User: The target is a PH domain-containing protein from Nonomuraea, possibly just one domain of it: METDTVMDARAWLELLRGELAERGWDAEIRSIRARPHLWIVNPDDRKLNGMVAAQGDHYRWTWGPVLGRAGNVHGVSDKILHVLRGVS
The starting binder is a nanobody: QVQLVESVGGLVQPGDSLRLSCAASGPTDNITNTAWFRQVPGKEREFVSHIHVAGIANYADSVEGRFTISRDSAKRTVYLQMNTLAPEDTAAYYCAAQILTDTDSRFPDPTESWGQGTLVTVSS

Folding the sequences together gives this model.
């Protein structure tokens, strides 16, 4: 029987947090209305910030579009850093 | 406390354009993100568009290419230019802002302020 290990939203967000930490960005998981979110703040400019949620097998901005598949943590991290650093 | 006031919406025909504004008053210097959401009665509020204080904008797939969000810092106002409107765009439109309650904390908590909403009707 192929029994998938279904990761919950917090587990997906911990993976993303770890990837961002590898790249020098610290982030914090916050619960909002019992749902976990990853709060990400640009360490050089606190005005550049955002929250990410995990929905199903995707990450998305809470105020924005889908970021990408949860399995592609590195690619999702690239998009987050592109946005929160300003322009590419 | 930040207060947000949306412009008057309207009744328009398919294909028309309409520009909404969201004027902020109060201690607005700590606003970091502003967004537009919309809601059809009986349905969940949905994301429309968002702009960071740095000017970076994002859009829902359903409006990308038709709607443009912009910010005028001097007037403390965010605009939503809505082009090529269709009946599916009929909704109450709300602006919202995230305000960074700045402290010495590394991760200061954001707060939210919401406008009262404005009705946009696109006749069929």
């Amino acid at each position: 029987m192929e029994t998938d290990t279904v990761m919950d939203a917090r587990a997906w967000l911990e993976l993303l947090r770890g990837e961002l930490a590898e790249r020098g960005w610290d982030a914090e998981i916050r619960s909002i209305r019992a749902r976990p979110h990853l709060w990400i703040v640009n360490p050089d400019d606190r005005k550049l910030n955002g929250m990410v949620a995990a929905q199903g097998d995707h990450y998305r901005w809470t105020w924005g579009p889908v970021l990408g598949r949860a399995g592609n943590v590195h690619g999702v991290s690239d998009k987050i850093l592109h946005v929160l650093r300003g322009v590419s | 406390q930040v207060q947000l006031v949306e412009s008057v919406g309207g009744l328009v025909q398919p294909g028309d354009s309409l520009r909404l504004s969201c004027a902020a008053s109060g201690p607005t210097d700590n606003i970091t993100n502003t967004a537009w959401f919309r809601q059809v009665p009986g349905k969940e509020r949905e994301f429309v568009s968002h702009i960071h204080v740095a000017g970076i904008a994002n859009y829902a797939d359903s409006v990308e290419g038709r709607f443009t969000i912009s910010r005028d810092s001097a007037k403390r106002t965010v605009y939503l230019q809505m082009n090529t409107l269709a009946p599916e765009d009929t909704a109450a439109y709300y602006c919202a802002a995230q305000i960074l309650t700045d402290t010495d904390s590394r991760f200061p908590d954001p707060t939210e302020s919401w406008g009262q909403g404005t009705l946009v009707t696109v006749s069929s």
Where do they meet?

Advisor: The nanobody covers target strands bearing Arg30, Trp39 and Asn49, and loops bearing Asp26, Arg46, Lys47, Trp63 and Pro65. Numbering is sequential along each chain, without an antibody scheme. Every structure and outcome here is a computed prediction, not a laboratory measurement.

User: The binder's Phe107, in CDR3, rests against target Asp26, Ala27, Glu28, Trp39 and Val41, and its backbone hydrogen-bonds to Arg30. Is predicted binding gained or reduced with Phe107 to Gln?

Advisor: Reduced. The candidate has no reliable placement on the target. A flexible, polar glutamine probably cannot replace the broad ring lying against Trp39 and Val41.

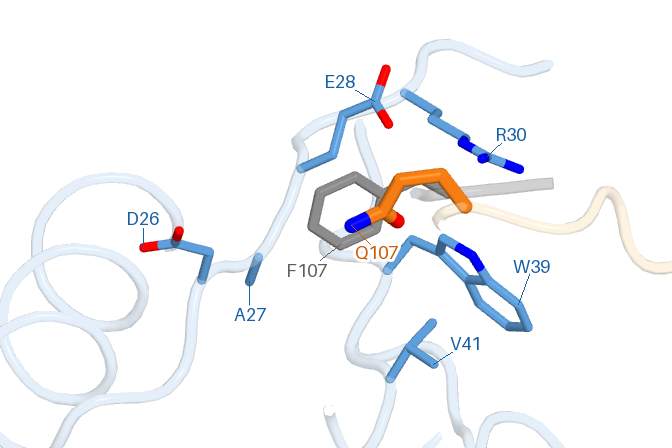
Phe107 to Gln near target Asp26, Ala27, Glu28, Arg30, Trp39 and Val41, with the old side chain gray, the new one orange and target residues blue. Dashes in these pictures mark polar contacts in a single prediction; some don't hold up in repeat predictions, and the text doesn't count them.

User: Binder Arg106 forms a salt bridge with target Asp26. Does Arg106 to Gln loosen the modelled hold?

Advisor: Yes, the predicted hold is reduced, and the binding position becomes uncertain. Glutamine is neutral, so the likely cause is the lost charge pairing.

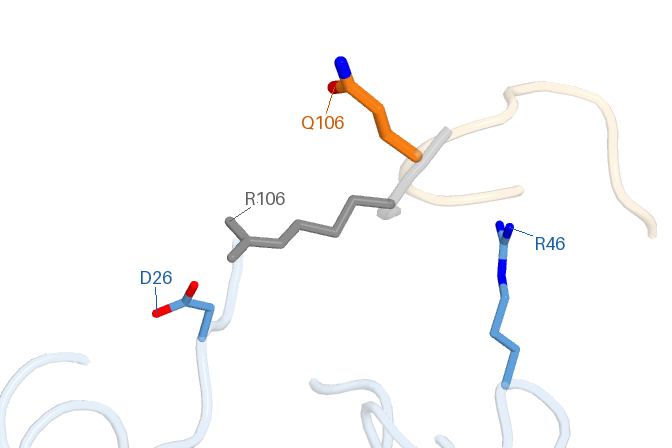
Arg106 to Gln, with target Asp26 and Arg46.

User: Binder Pro108 makes a backbone hydrogen bond to target Trp39. How would binding shift with Pro108 to Asn?

Advisor: It is predicted to weaken, with no dependable arrangement of the complex. Asparagine offers the same backbone carbonyl, so what goes missing may be proline's rigidity, which could hold CDR3 in shape.

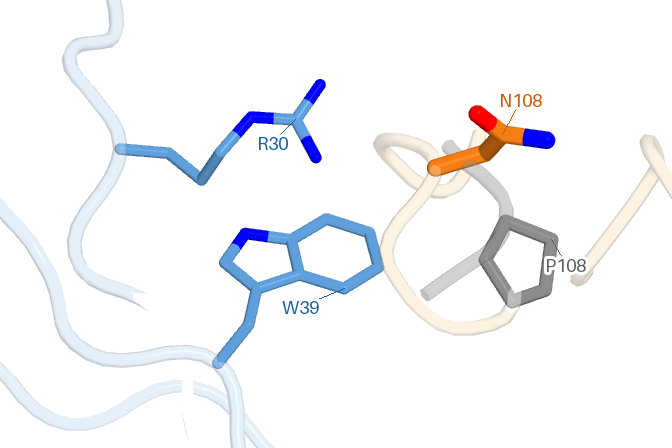
Pro108 to Asn, with target Arg30 and Trp39.

User: In CDR1, binder Thr32 leans on target Lys47. Would the Thr32 to Pro candidate outcompete the running best, still the starting design?

Advisor: No, it is expected to lose. Its placement is too uncertain to read contacts from. Proline removes both the hydroxyl and the backbone NH, and may bend the loop unfavorably.

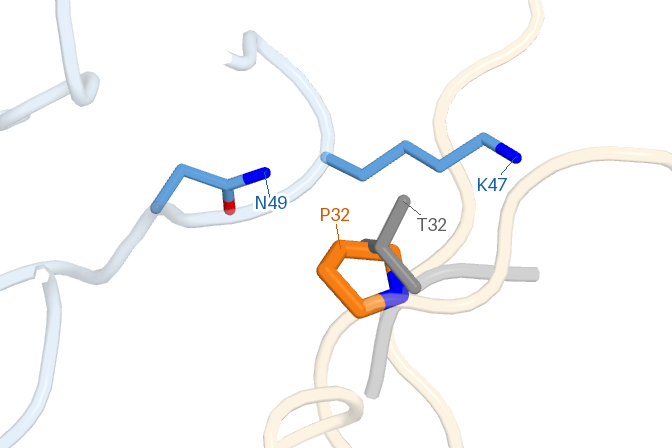
Thr32 to Pro, with target Lys47 and Asn49.

User: Binder Asp104, in CDR3, only grazes target Arg46. True or false: with Asp104 to Asn, predicted binding falls below the running best.

Advisor: False; it is predicted to bind about as well, so the starting design stays. Asparagine grazes Arg46 too, suggesting that the negative charge contributes little.

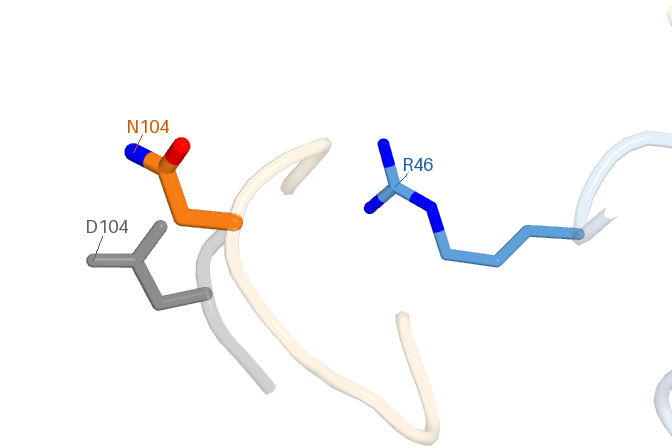
Asp104 to Asn, with target Arg46.

User: In CDR2, binder Asn58 sits against target Pro65. Is predicted binding gained or reduced with Asn58 to Leu?

Advisor: Gained, by a large margin, and this candidate becomes the running best. Leucine keeps Pro65 and also reaches target Trp61 and Val83, while binder His50 gains a hydrogen bond to the backbone of target Trp63. Trp61, Pro65 and Val83 form a hydrophobic patch, which leucine probably buries much better than a polar amide does.

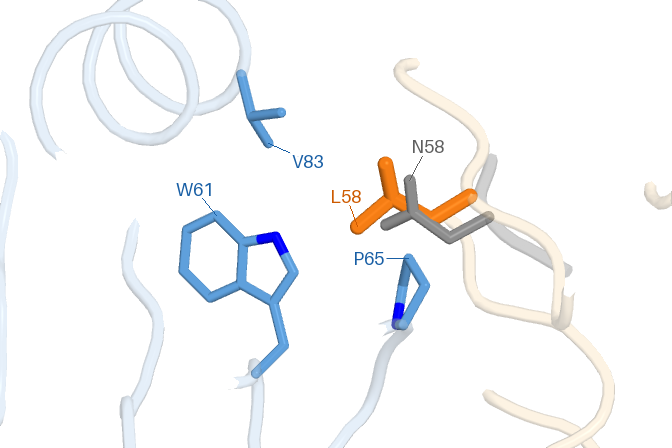
Asn58 to Leu, with target Trp61, Pro65 and Val83.

User: Binder Pro110, in CDR3, lies against target Trp39 and Met51. Does Pro110 to Lys loosen the modelled hold?

Advisor: No, the predicted hold is essentially unaffected, and proline stays. Lysine keeps Trp39, gives up Met51 and hydrogen-bonds to target Asn49. Its hydrocarbon stem may stand in for the proline ring.

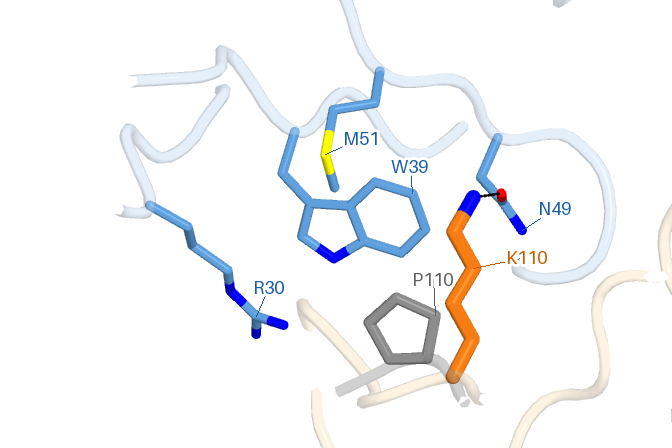
Pro110 to Lys, with target Arg30, Trp39, Asn49 and Met51.

User: Binder Val53, in CDR2, touches target Lys47. How would binding shift with Val53 to Glu?

Advisor: It is expected to stay about level, so valine remains. Glutamate only brushes Lys47, and binder Pro108 loses contact with target Arg46. No salt bridge appears: placing opposite charges near each other does not guarantee that they pair.

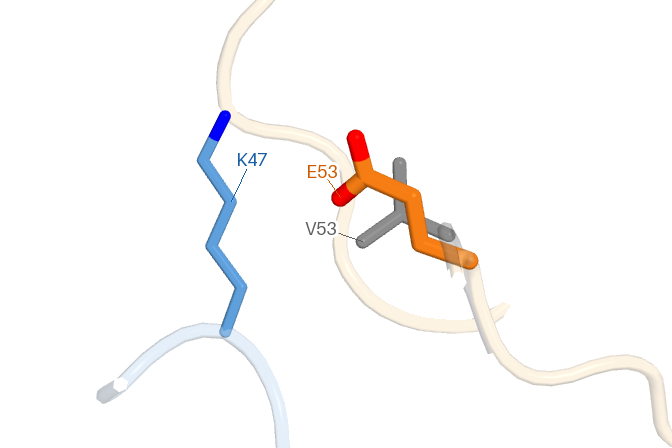
Val53 to Glu, with target Lys47.

User: In the running best, CDR3's Leu100 just skims target Arg46 and Asn49. Would the Leu100 to Phe candidate outcompete it?

Advisor: No, it is predicted to lose. The ring settles against Arg46 and binder Ala54 reaches target Gly86, but binder Pro108 loses Arg46. The extra bulk may disturb how CDR3 sits, although the contacts do not clearly explain the decline.

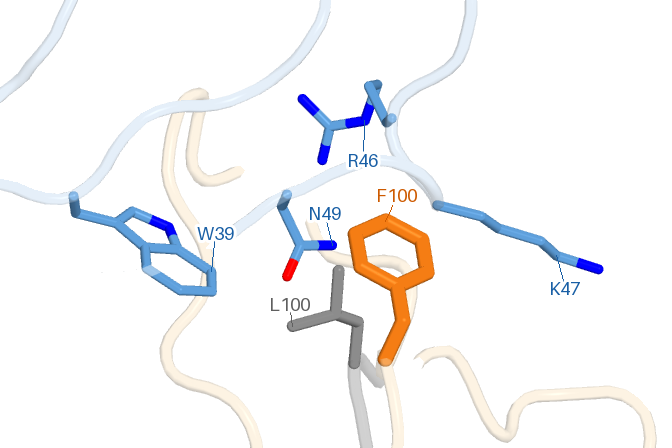
Leu100 to Phe, with target Trp39, Arg46, Lys47 and Asn49.

User: Binder Tyr59 makes only glancing contact with target Pro65. True or false: with Tyr59 to Leu, predicted binding falls below the running best.

Advisor: True, it is predicted to bind less well. Leucine has the same marginal contact, but binder Ile56 comes away from target Val83. Tyrosine may help indirectly by supporting CDR2.

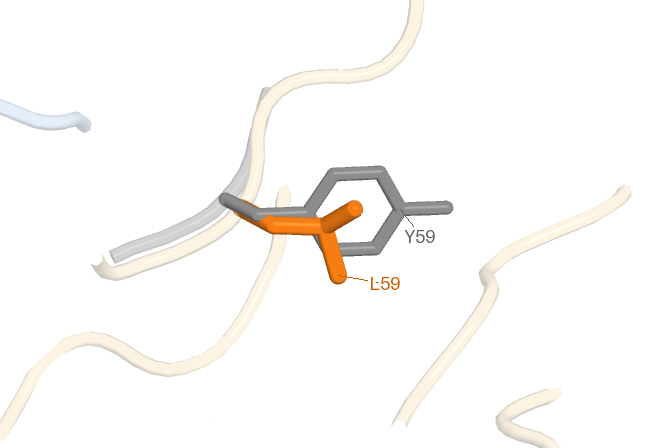
Tyr59 to Leu, with no target residue close enough to be drawn.

User: Back to binder Arg106 and its salt bridge with target Asp26. Is predicted binding gained or reduced with Arg106 to Asn?

Advisor: Reduced. Asparagine makes no lasting contact with the target, and binder Thr103 loses its backbone hydrogen bond to target Arg46. As with glutamine, a shorter, neutral side chain apparently cannot replace arginine's reach and charge.

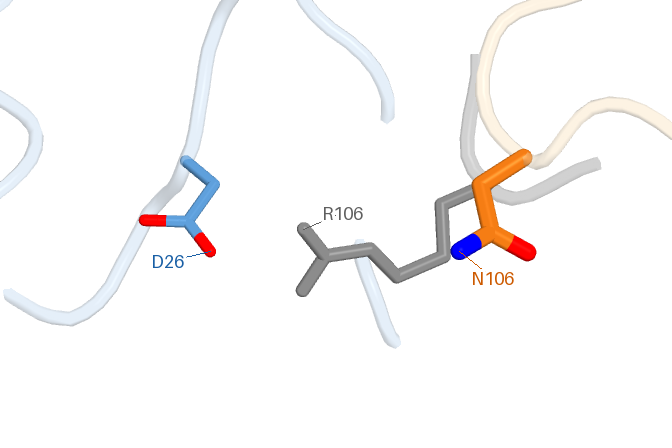
Arg106 to Asn, with target Asp26.

User: Binder Pro110 still rests on target Trp39 and Met51. Does Pro110 to Met loosen the modelled hold?

Advisor: No, the predicted hold is about the same, and proline again stays. Methionine keeps Trp39 but not Met51, and binder Pro108 loses its backbone hydrogen bond to Trp39. Position 110 seems tolerant, perhaps because each residue tried can lie against that tryptophan.

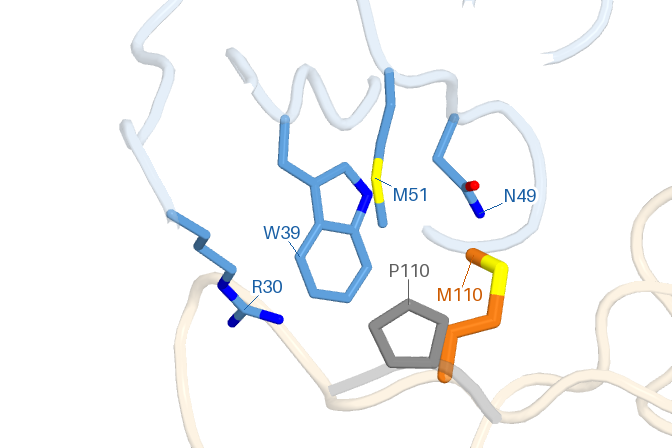
Pro110 to Met, with target Arg30, Trp39, Asn49 and Met51.

User: Binder Thr32 still leans on target Lys47. How would binding shift with Thr32 to Ser?

Advisor: It is predicted to strengthen, making this the running best, with Leu58 carried along. Serine keeps Lys47 and adds a hydrogen bond to target Asn49. Binder Leu100 gains target Lys47, while binder Pro110 leaves target Met51. Dropping the methyl group may let the hydroxyl turn toward Asn49, an option proline lacks.

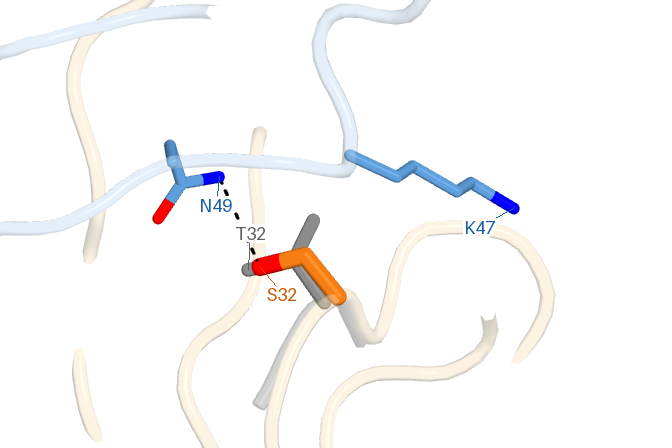
Thr32 to Ser, with target Lys47 and Asn49.

User: Binder Leu58 nestles among target Trp61, Pro65 and Val83. Would the Leu58 to Glu candidate outcompete the running best?

Advisor: No, it is expected to lose heavily. Glutamate hydrogen-bonds to Trp61 and keeps Pro65, but loses Val83. Binder His52 trades target Leu48 for Val83, and both it and binder Asn33 lose their hydrogen bonds to target Asn49. Burying a charge in this hydrophobic patch probably costs far more than the new bond repays.

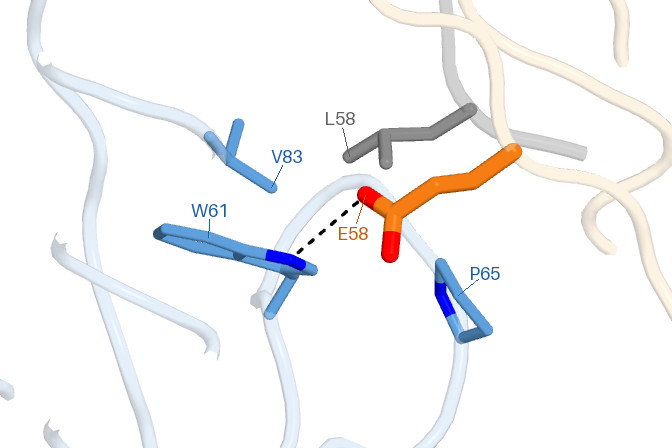
Leu58 to Glu, with target Trp61, Pro65 and Val83.

User: The backbone of binder Thr103 hydrogen-bonds to target Arg46. True or false: with Thr103 to Arg, predicted binding falls below the running best.

Advisor: False; it is predicted to bind about as well, and threonine stays. The new arginine finds no stable partner on the target, and binder Ser105 also loses its backbone bond to Arg46. Binder Asp102, however, forms a salt bridge with Arg46, which may compensate.

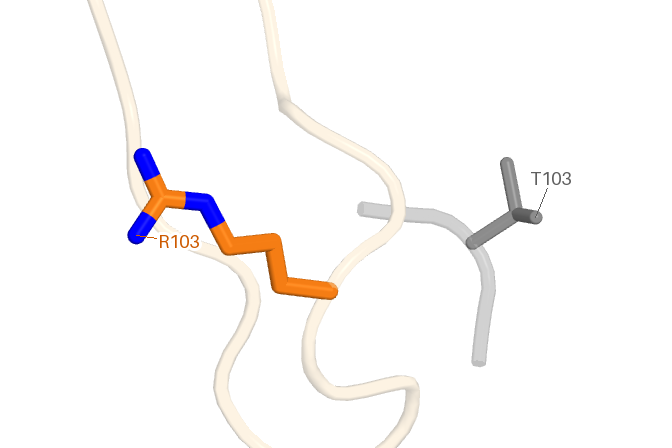
Thr103 to Arg, with the old binder laid onto the new pose and no target residue close enough to be drawn.

User: In CDR2, binder His52 touches target Leu48 and hydrogen-bonds to the backbone of target Asn49. Is predicted binding gained or reduced with His52 to Asn?

Advisor: Gained, and it joins Ser32 and Leu58 in the running best. Asparagine keeps Leu48 and bonds instead to the backbone of target Val83. Binder Asn33 picks up the Asn49 backbone, and binder Val53 and Ala54 meet target Leu48 and Gly86 respectively, though binder Ile56 loses target Val87. The smaller side chain plausibly lets CDR2 settle closer.

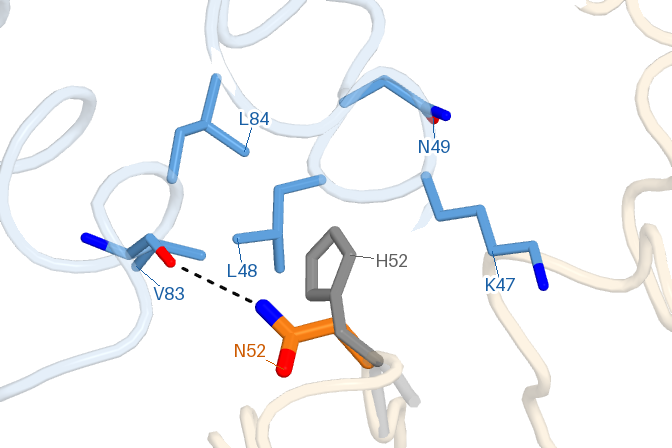
His52 to Asn, with target Lys47, Leu48, Asn49, Val83 and Leu84.

User: Binder Asp104 remains at the fringe of target Arg46. Does Asp104 to Gln loosen the modelled hold?

Advisor: No, the predicted hold is essentially unchanged, and aspartate stays. Glutamine is just as peripheral. Together with the asparagine result, this suggests that neither charge nor a little extra length matters much here.

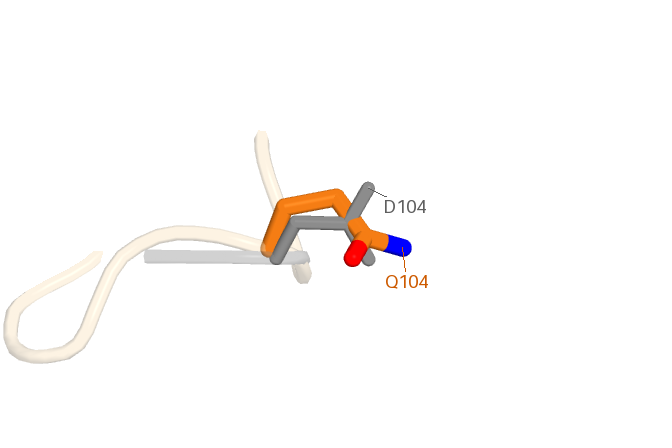
Asp104 to Gln, with no target residue close enough to be drawn.

User: Binder Ser105 makes a backbone hydrogen bond to target Arg46. How would binding shift with Ser105 to Tyr?

Advisor: It is expected to change little, so serine stays. The bond disappears and tyrosine only brushes Arg46. This stretch of CDR3 appears able to give up an individual hydrogen bond cheaply.

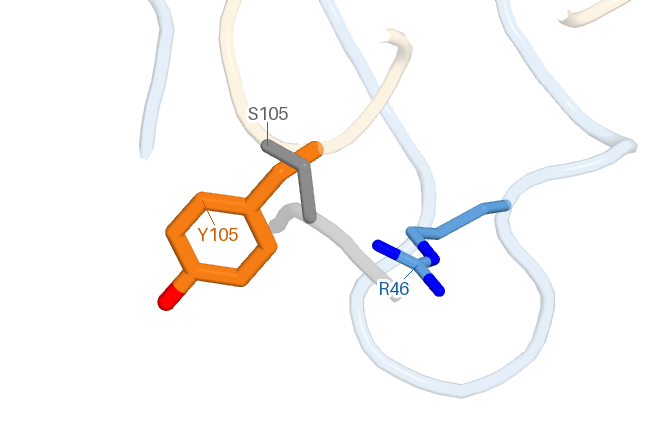
Ser105 to Tyr, with target Arg46.

User: Which design is best overall?

Advisor: The one combining Thr32 to Ser, His52 to Asn and Asn58 to Leu. It is predicted to bind far better than the start, and its interface is modelled with confidence.
Its sequence is: QVQLVESVGGLVQPGDSLRLSCAASGPTDNISNTAWFRQVPGKEREFVSHINVAGIALYADSVEGRFTISRDSAKRTVYLQMNTLAPEDTAAYYCAAQILTDTDSRFPDPTESWGQGTLVTVSS

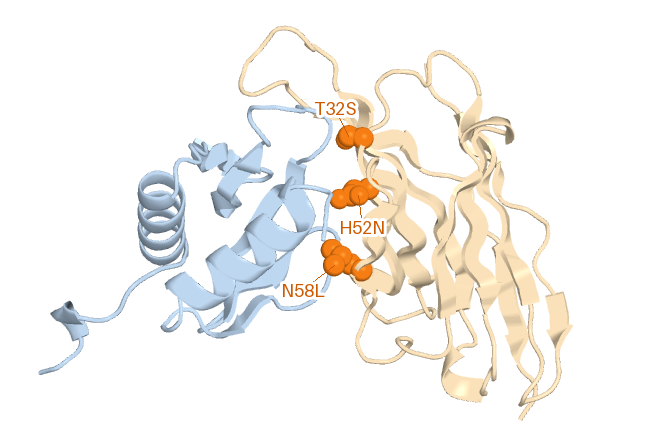
The whole final complex, with the target pale blue, the binder pale orange and the side chains that differ from the start as orange spheres.

User: What does this target want from a binder?

Advisor: Above all, the predictions favor a hydrophobic side chain such as leucine at binder position 58, covering target Trp61, Pro65 and Val83. They also favor small polar residues at 32 and 52: serine bonding to target Asn49, and asparagine to the backbone of target Val83.

In CDR3 they favor keeping the aromatic Phe107 against target Trp39 and Val41, the rigid Pro108 beside it, and the positive Arg106, although its salt bridge with target Asp26 is not evident in the final complex. Binder Asp109 pairs with target Arg30, and binder Asn33, Ala35, Phe37, Phe47, Ala96, Gln98 and Glu112 surround target Trp63, but no substitution tests those positions.

Binder positions 53, 103, 104, 105 and 110 accept the substitutions tried with no clear predicted gain. The predictions argue against a negative charge at 58, proline at 32, phenylalanine at 100, leucine in place of Tyr59, and neutral amides at 106, 107 or 108.